# A nanobody against a CdiI immunity protein

A tyrosine in a loop between helices sits at the heart of this binding site, with the nanobody's CDR3 gathered around it. It belongs to the target, a CdiI immunity protein domain-containing protein from Acidobacteriota. All structures and binding effects described here are computed, and none is measured.

Target sequence: MTDQQIADYLRSNGYPEHLVRAGRAGLIDHWRRFVEQVERGYKFGLEDYRNDLDLRGILAMLEIDDAVQDLDRRFEALLTNRTTRVWETSAGDPFWDFGYPENAGLQLLEDIRNEGLIS

Starting nanobody: EVQLVESGGGLVQAGGSLRLSCAASGFTLSGYYTTWYRQAPGKEREWVAAIDKTDDIYYADSVKGRFTISRDNSKNTVYLQMNSLKPEDTAVYYCNVFRFRYGEAAKNYWGQGTQVTVSS

Folding the sequences together gives this model.
């Protein structure tokens, strides 16, 4: 997708103007920051985690996958319990819909248990 | 119920300071990207400052160096410290929170706004 097409998508879907202006680079930067947070210890709950995965689904829809391959490798390496689907961002069962960070904080783990996703 | 409530507005002399608050109830603010907007009468709403959930901070050029955004997660509140205020900063200030959503519009909440008036 072109930079203009990405900006148009963000604007028409109600994203704030500073993100619309940052466009492709801004979306990639948000994914990078998520991956770095996971590497340091993800401190939010399951709803927050699912919303972060929604960003990755948006990157796939906007055809930005090649630009984040290295980030994806770093993130995937941190996942555990990968037979368990935790979210559904798109068809095709992308890797990020399964498992959760091995170093997740207590809030995420408690939420996952409360939904019966692990024992 | 989900609410955002802005407060801290008022009348202040040019060169003065105000601190705005955006308090959330019914949801946890720390998981959202928070943005301050402002709108003067007869003008379009303009972006002012943003803080994301990882504490990365962004400012519009017109306020950079004068305004500071911050978040206190224990109070579920985002602040906007406004220093060196100018008459052109006069506006209703709104906070907005959003999250990325795949397959639909961004999840957005807006506050009611708080009036800031800067007299010369």
């Amino acid at each position: 997708m072109t930079d203009q097409q990405i900006a148009d998508y963000l604007r028409s879907n109600g994203y704030p103007e500073h993100l619309v202006r940052a466009g492709r680079a801004g979306l990639i930067d948000h994914w990078r920051r998520f991956v770095e947070q996971v590497e340091r210890g993800y401190k939010f709950g399951l709803e927050d985690y699912r919303n972060d995965l929604d960003l990755r689904g948006i990157l796939a829809m906007l055809e930005i996958d090649d630009a984040v391959q290295d980030l994806d490798r770093r993130f995937e390496a941190l996942l555990t319990n990968r037979t368990t689907r935790v979210w559904e961002t798109s068809a095709g069962d992308p890797f990020w819909d399964f498992g959760y960070p091995e170093n997740a904080g207590l809030q995420l783990l408690e939420d996952i248990r409360n939904e019966g996703l692990i024992s | 119920e989900v609410q955002l409530v802005e407060s801290g507005g008022g009348l202040v002399q040019a060169g003065g300071s105000l601190r705005l608050s955006c308090a959330a109830s019914g949801f946890t603010l720390s998981g959202y990207y928070t943005t301050w907007y402002r709108q003067a009468p007869g003008k379009e709403r303009e972006w002012v400052a943003a803080i994301d959930k990882t504490d990365d901070i962004y400012y519009a050029d017109s306020v950079k160096g004068r305004f500071t955004i911050s978040r206190d997660n224990s109070k579920n509140t985002v602040y906007l410290q406004m220093n060196s205020l100018k008459p052109e900063d006069t506006a209703v200030y709104y906070c907005n929170v959003f999250r990325f959503r795949y397959g639909e519009a961004a999840k957005n909440y807006w506050g009611q706004g708080t009036q800031v008036t800067v007299s010369s």

Residues are numbered sequentially along each chain, without an antibody numbering scheme. The tyrosine is target Y15. Edits always refer to the binder, and each step is made on the best design so far and compared with it.

## The target's helical face

What happens when CDR3 receives the edit Y102L?

The edit is predicted to be neutral. The binder's tyrosine lies against target D54, G57, I58 and M61 and reaches T89 and S90 in a nearby loop. Leucine keeps the helix contacts and gives up the loop, which suggests that a hydrophobic side chain covering the helix can suffice. The design keeps Y102.

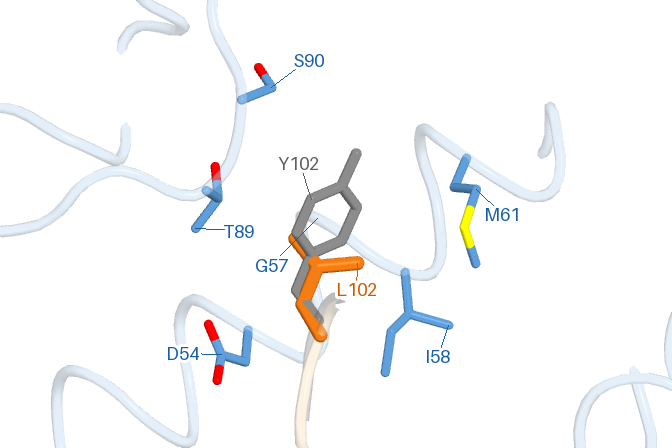
Y102L beside target D54, G57, I58, M61, T89 and S90, with the old side chain in gray, the new one in orange and target residues in blue. These views use one predicted model apiece and draw its polar contacts as dashes; the text follows the consensus of the predictions, so the two can differ.

How do G31A in CDR1 and D52E and Y58K in CDR2 fare together?

The predicted effect is neutral. Binder A31 settles against target D48, the longer E52 hydrogen-bonds to target H30, and K58 meets target H18. The residues they replace only graze the target, yet the added contacts bring no net gain, and none of these edits is kept.

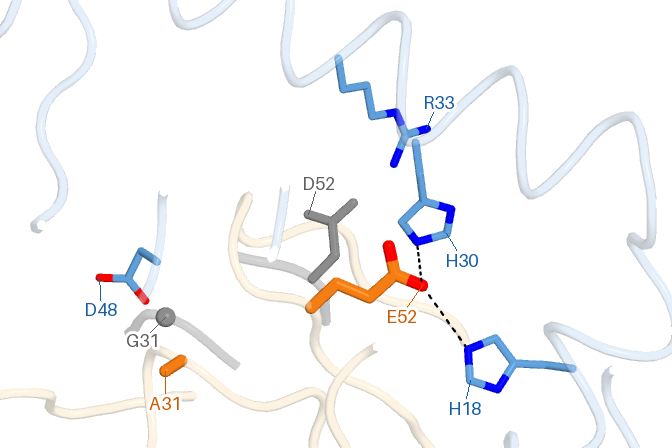
D52E and G31A with target H18, H30, R33 and D48.

What comes of the CDR2 edits T54Y and Y58F?

The pair is predicted to strengthen binding, and both are carried forward. Binder T54 touches only target Q37, whereas tyrosine spreads across target R33, F34, Q37 and F44 and hydrogen-bonds to target D52. Binder F58 also rests on target R33, which Y58 only brushes. A ring with a polar tip plausibly suits the mixed aromatic and polar surface facing position 54, though this step cannot separate the two edits.

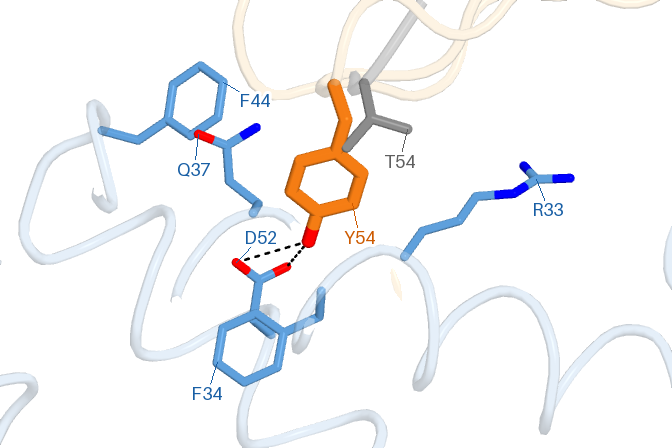
T54Y among target R33, F34, Q37, F44 and D52.

## The loop around target Y15 and its neighbors

What do R99G and N108L do in CDR3?

Together they are predicted to weaken binding. Binder R99 forms a salt bridge with target D48 and leans on N51; glycine loses the bridge and hardly reaches N51. Binder N108 hydrogen-bonds to the backbone of target G14, which a leucine side chain cannot do. Either loss could explain the result, and both edits are dropped.

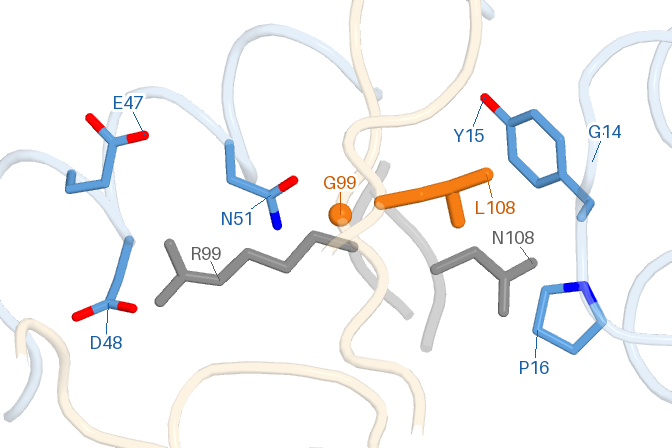
R99G and N108L with target G14, Y15, P16, E47, D48 and N51.

And the single CDR3 edit A106Y?

This step is predicted to be deleterious. Binder A106 lies against target Y15 and shares a backbone-to-backbone hydrogen bond with target N13. Tyrosine loses both and only skims N13. The likely reason is that a bulky side chain keeps the two backbones apart, so alanine stays.

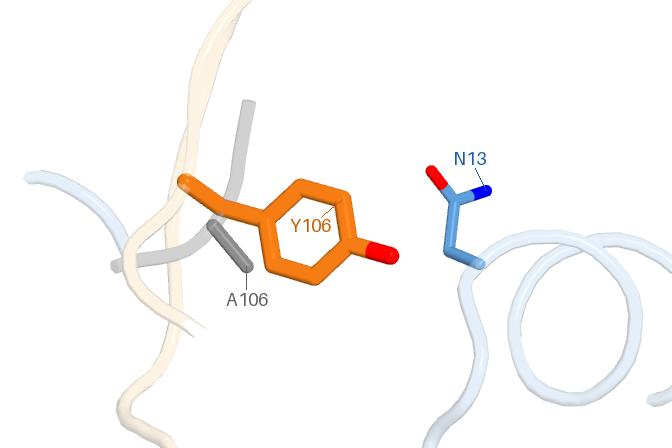
A106Y near target N13, with the old binder laid onto the new pose.

## The patch around target F44 and D48

How does the design respond to S30K in CDR1 with D56A and I57L in CDR2?

The combination is predicted to be beneficial and becomes the best design so far. Binder K30 lies against target F44, which serine scarcely reaches, perhaps because lysine's long aliphatic stem can cover the ring. Binder A56 sits against target R33, where the aspartate's starting salt bridge has already faded to a glancing contact. Position 57 makes no lasting contact with either side chain. The gain belongs to the set as a whole.

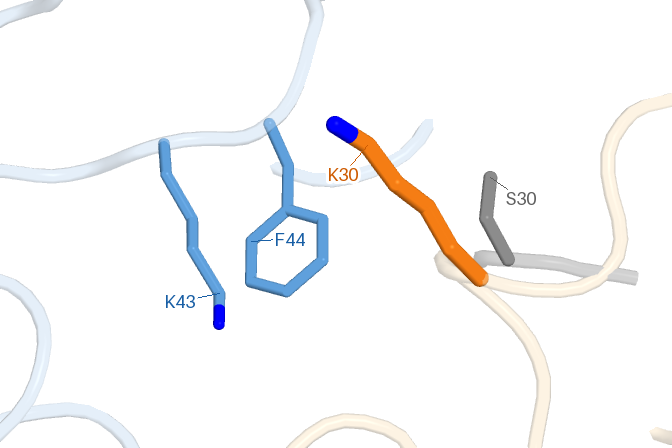
S30K beside target K43 and F44.

What follows from F58K in CDR2 and R99K in CDR3?

These edits are predicted to weaken binding and are set aside. Binder F58, now resting on target H18, gives way to a lysine with no lasting contact. Binder K99 still touches target N51 but loses the salt bridge to D48. Keeping the charge does not keep that interaction, possibly because lysine lacks arginine's reach and broad guanidinium group, although the loss at position 58 may matter too.

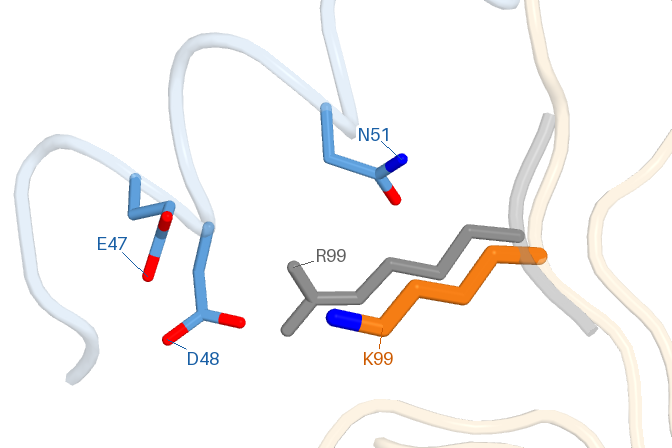
R99K with target E47, D48 and N51.

What is the effect of G31L in CDR1?

It is predicted to be deleterious. Glycine only brushes target F44 and D48, while leucine presses against target E47 and D48. Meanwhile, binder K53 leaves target F44 and binder N108 loses its bond to target G14. A large hydrophobic group may sit poorly against these carboxylates, where the smaller alanine appears in an earlier, neutral combination. G31 remains.

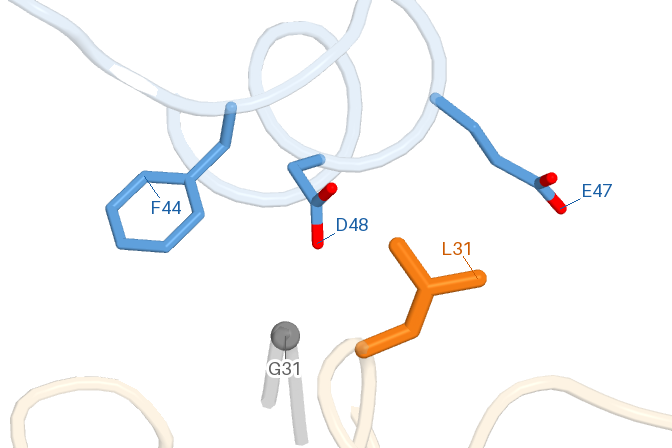
G31L facing target F44, E47 and D48.

Where does K53R in CDR2, with F98N and A105V in CDR3, lead?

The three are predicted to weaken binding and are not kept. Binder R53 preserves lysine's interactions, including the salt bridge to target D52, and adds a bridge to D48. Binder V105 touches target N13 as alanine does. Binder N98 gains a hydrogen bond to the backbone of target G14 and stays on P16, but loses phenylalanine's contact with Y15. That lost aromatic contact may outweigh the polar gains, though no edit is tested alone.

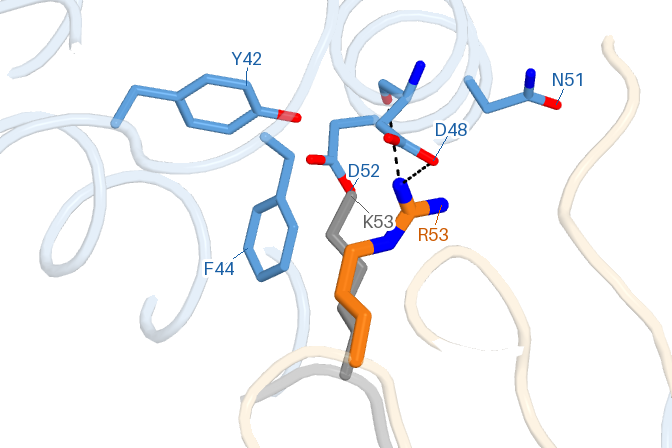
K53R with target Y42, F44, D48, N51 and D52.

What about K30R, K53Q and F100A, one in each CDR?

This set is predicted to be deleterious and is discarded. Binder R30 stays on target F44 and adds a salt bridge to D48, but Q53 loses lysine's hold on target F44, D48 and D52. Binder F100 fills a largely hydrophobic pocket lined by target Y15, L19, L27, H30, L55 and I58, of which alanine reaches only Y15. The emptied pocket and the lost charge at position 53 are both plausible causes.

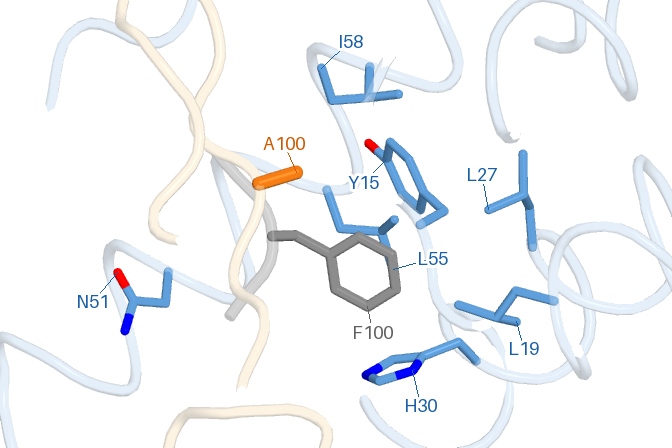
F100A amid target Y15, L19, L27, H30, N51, L55 and I58.

## Along CDR3

How does A106L fare?

It is predicted to weaken binding. Leucine touches target G14 and Y15, but the backbone bond to target N13 disappears, as does the bond from binder N108 to target G14. Both leucine and tyrosine now fall short of alanine here, which suggests that a small side chain lets the backbones pair. A106 is retained.

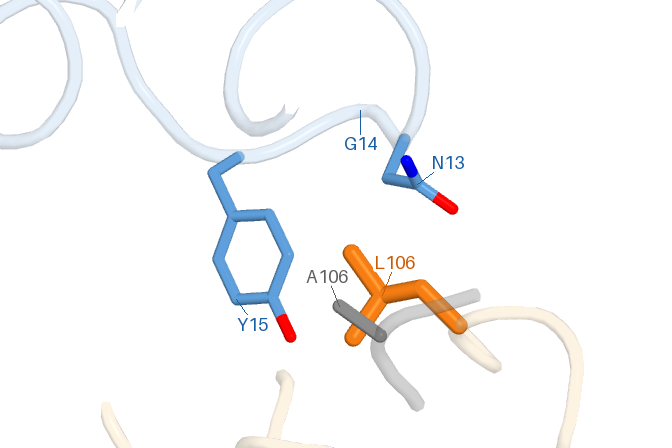
A106L against target N13, G14 and Y15.

What results from F100L with N108H?

The pair is predicted to weaken binding greatly and is dropped. Binder L100 keeps target Y15 and L55 and gains a backbone hydrogen bond to N51, but loses L19, L27, H30 and I58. Binder H108 preserves the bond to the backbone of target G14. The underfilled pocket is therefore the likelier cause, although the histidine cannot be cleared.

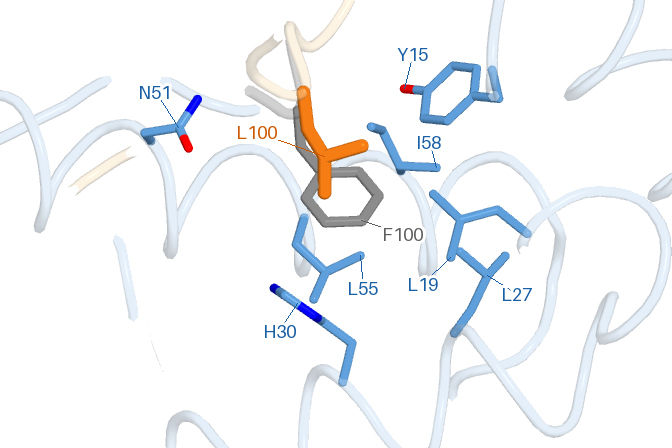
F100L amid target Y15, L19, L27, H30, N51, L55 and I58.

What does the charge reversal E104K do?

The edit is predicted to be beneficial and is carried forward. Glutamate only grazes target N13, and lysine has no lasting contact at all. Elsewhere, binder Y33 and Y54 gain contacts with target H30, while binder F100 loses target L27. A positive charge might suit this acidic target at a distance, but the contacts offer no clear explanation.

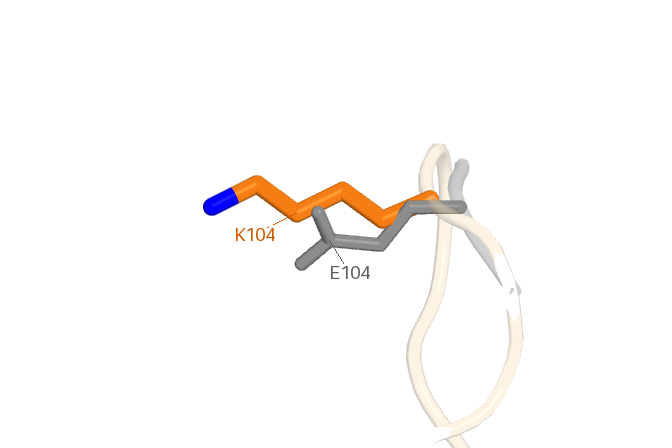
E104K, with no target residue close enough to be drawn.

What happens with A56V in CDR2 and Y102R in CDR3?

The step is predicted to be deleterious, and neither edit stays. Binder V56 meets target R33 just as alanine does. Binder R102 touches target D54 without forming a salt bridge, keeps G57, and loses I58, M61, T89 and S90. Since the neutral Y102L keeps I58 and M61, uncovering those hydrophobic residues may be the cost.

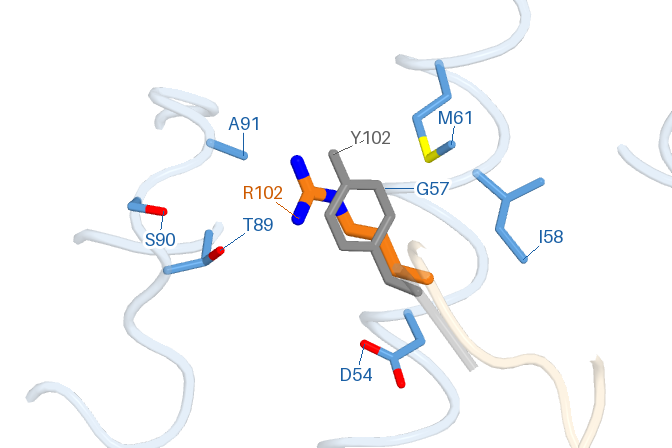
Y102R with target D54, G57, I58, M61, T89, S90 and A91.

And Y102F with N108G?

These edits are predicted to weaken binding and are left behind. Binder F102 keeps the helix contacts and trades target T89 and S90 for A91, while G108 loses the hydrogen bond to target G14. Leucine at position 102 also gives up T89 and S90 with no predicted penalty, so suspicion falls mainly on position 108.

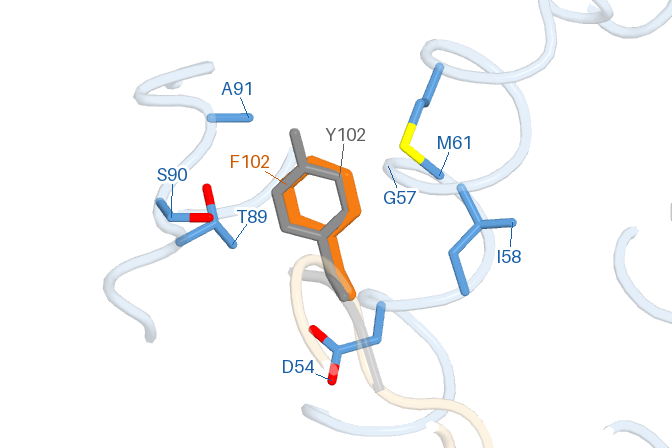
Y102F with target D54, G57, I58, M61, T89, S90 and A91.

## CDR1 beside target P16 and H30

What comes of Y33I in CDR1?

It is predicted to strengthen binding and is kept. The tyrosine touches target P16, H18, L19 and H30 and hydrogen-bonds to H30. Isoleucine retains only the nonpolar contacts with P16 and H30, while binder framework residue Y37 settles against target E17. A compact side chain may let the surfaces seat better, but the contacts alone do not account for the gain.

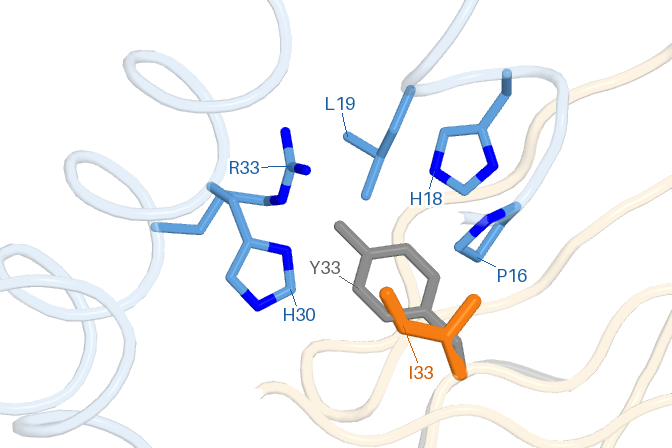
Y33I with target P16, H18, L19, H30 and R33.

## What this target wants

The best design overall carries S30K, Y33I, T54Y, D56A, I57L, Y58F and E104K. It is predicted to bind far more strongly than the starting nanobody, and its interface is modelled with confidence.

Final nanobody: EVQLVESGGGLVQAGGSLRLSCAASGFTLKGYITTWYRQAPGKEREWVAAIDKYDALFYADSVKGRFTISRDNSKNTVYLQMNSLKPEDTAVYYCNVFRFRYGKAAKNYWGQGTQVTVSS

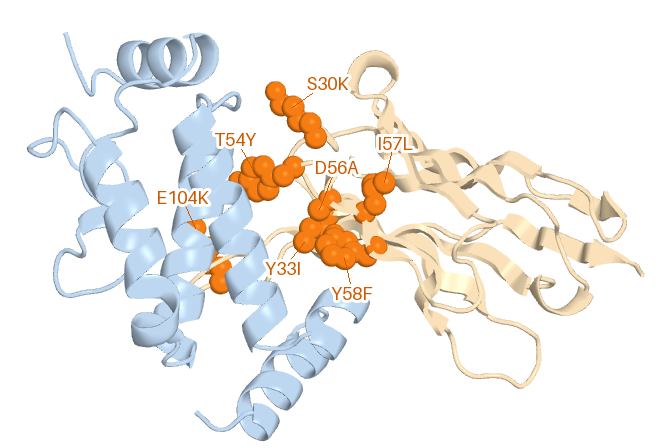
The whole final complex, with the target in pale blue, the binder in pale orange and side chains that differ from the start as orange spheres.

The predictions favor an aromatic core in CDR3: F100 in the pocket between target Y15, L19, H30, L55 and I58, and F98 over target Y15 and P16. Binder position 102 accepts tyrosine or leucine against target I58. In CDR2, they favor Y54 across target R33, F34, Q37 and F44, together with F58, which joins framework W47 at target H18.

Around this core, the favored designs pair binder R99 with target D48 and K53 with target D52, and use N108 to bond to the backbone of target G14. Much of this evidence comes from combined edits. Single edits support isoleucine at binder position 33, lysine at 104, and small residues at 31 and 106.

The predictions argue against bulk at 31 or 106 and, less directly, against shrinking F100, losing the salt bridges or putting arginine at 102. On this target, added contacts alone do not promise stronger predicted binding.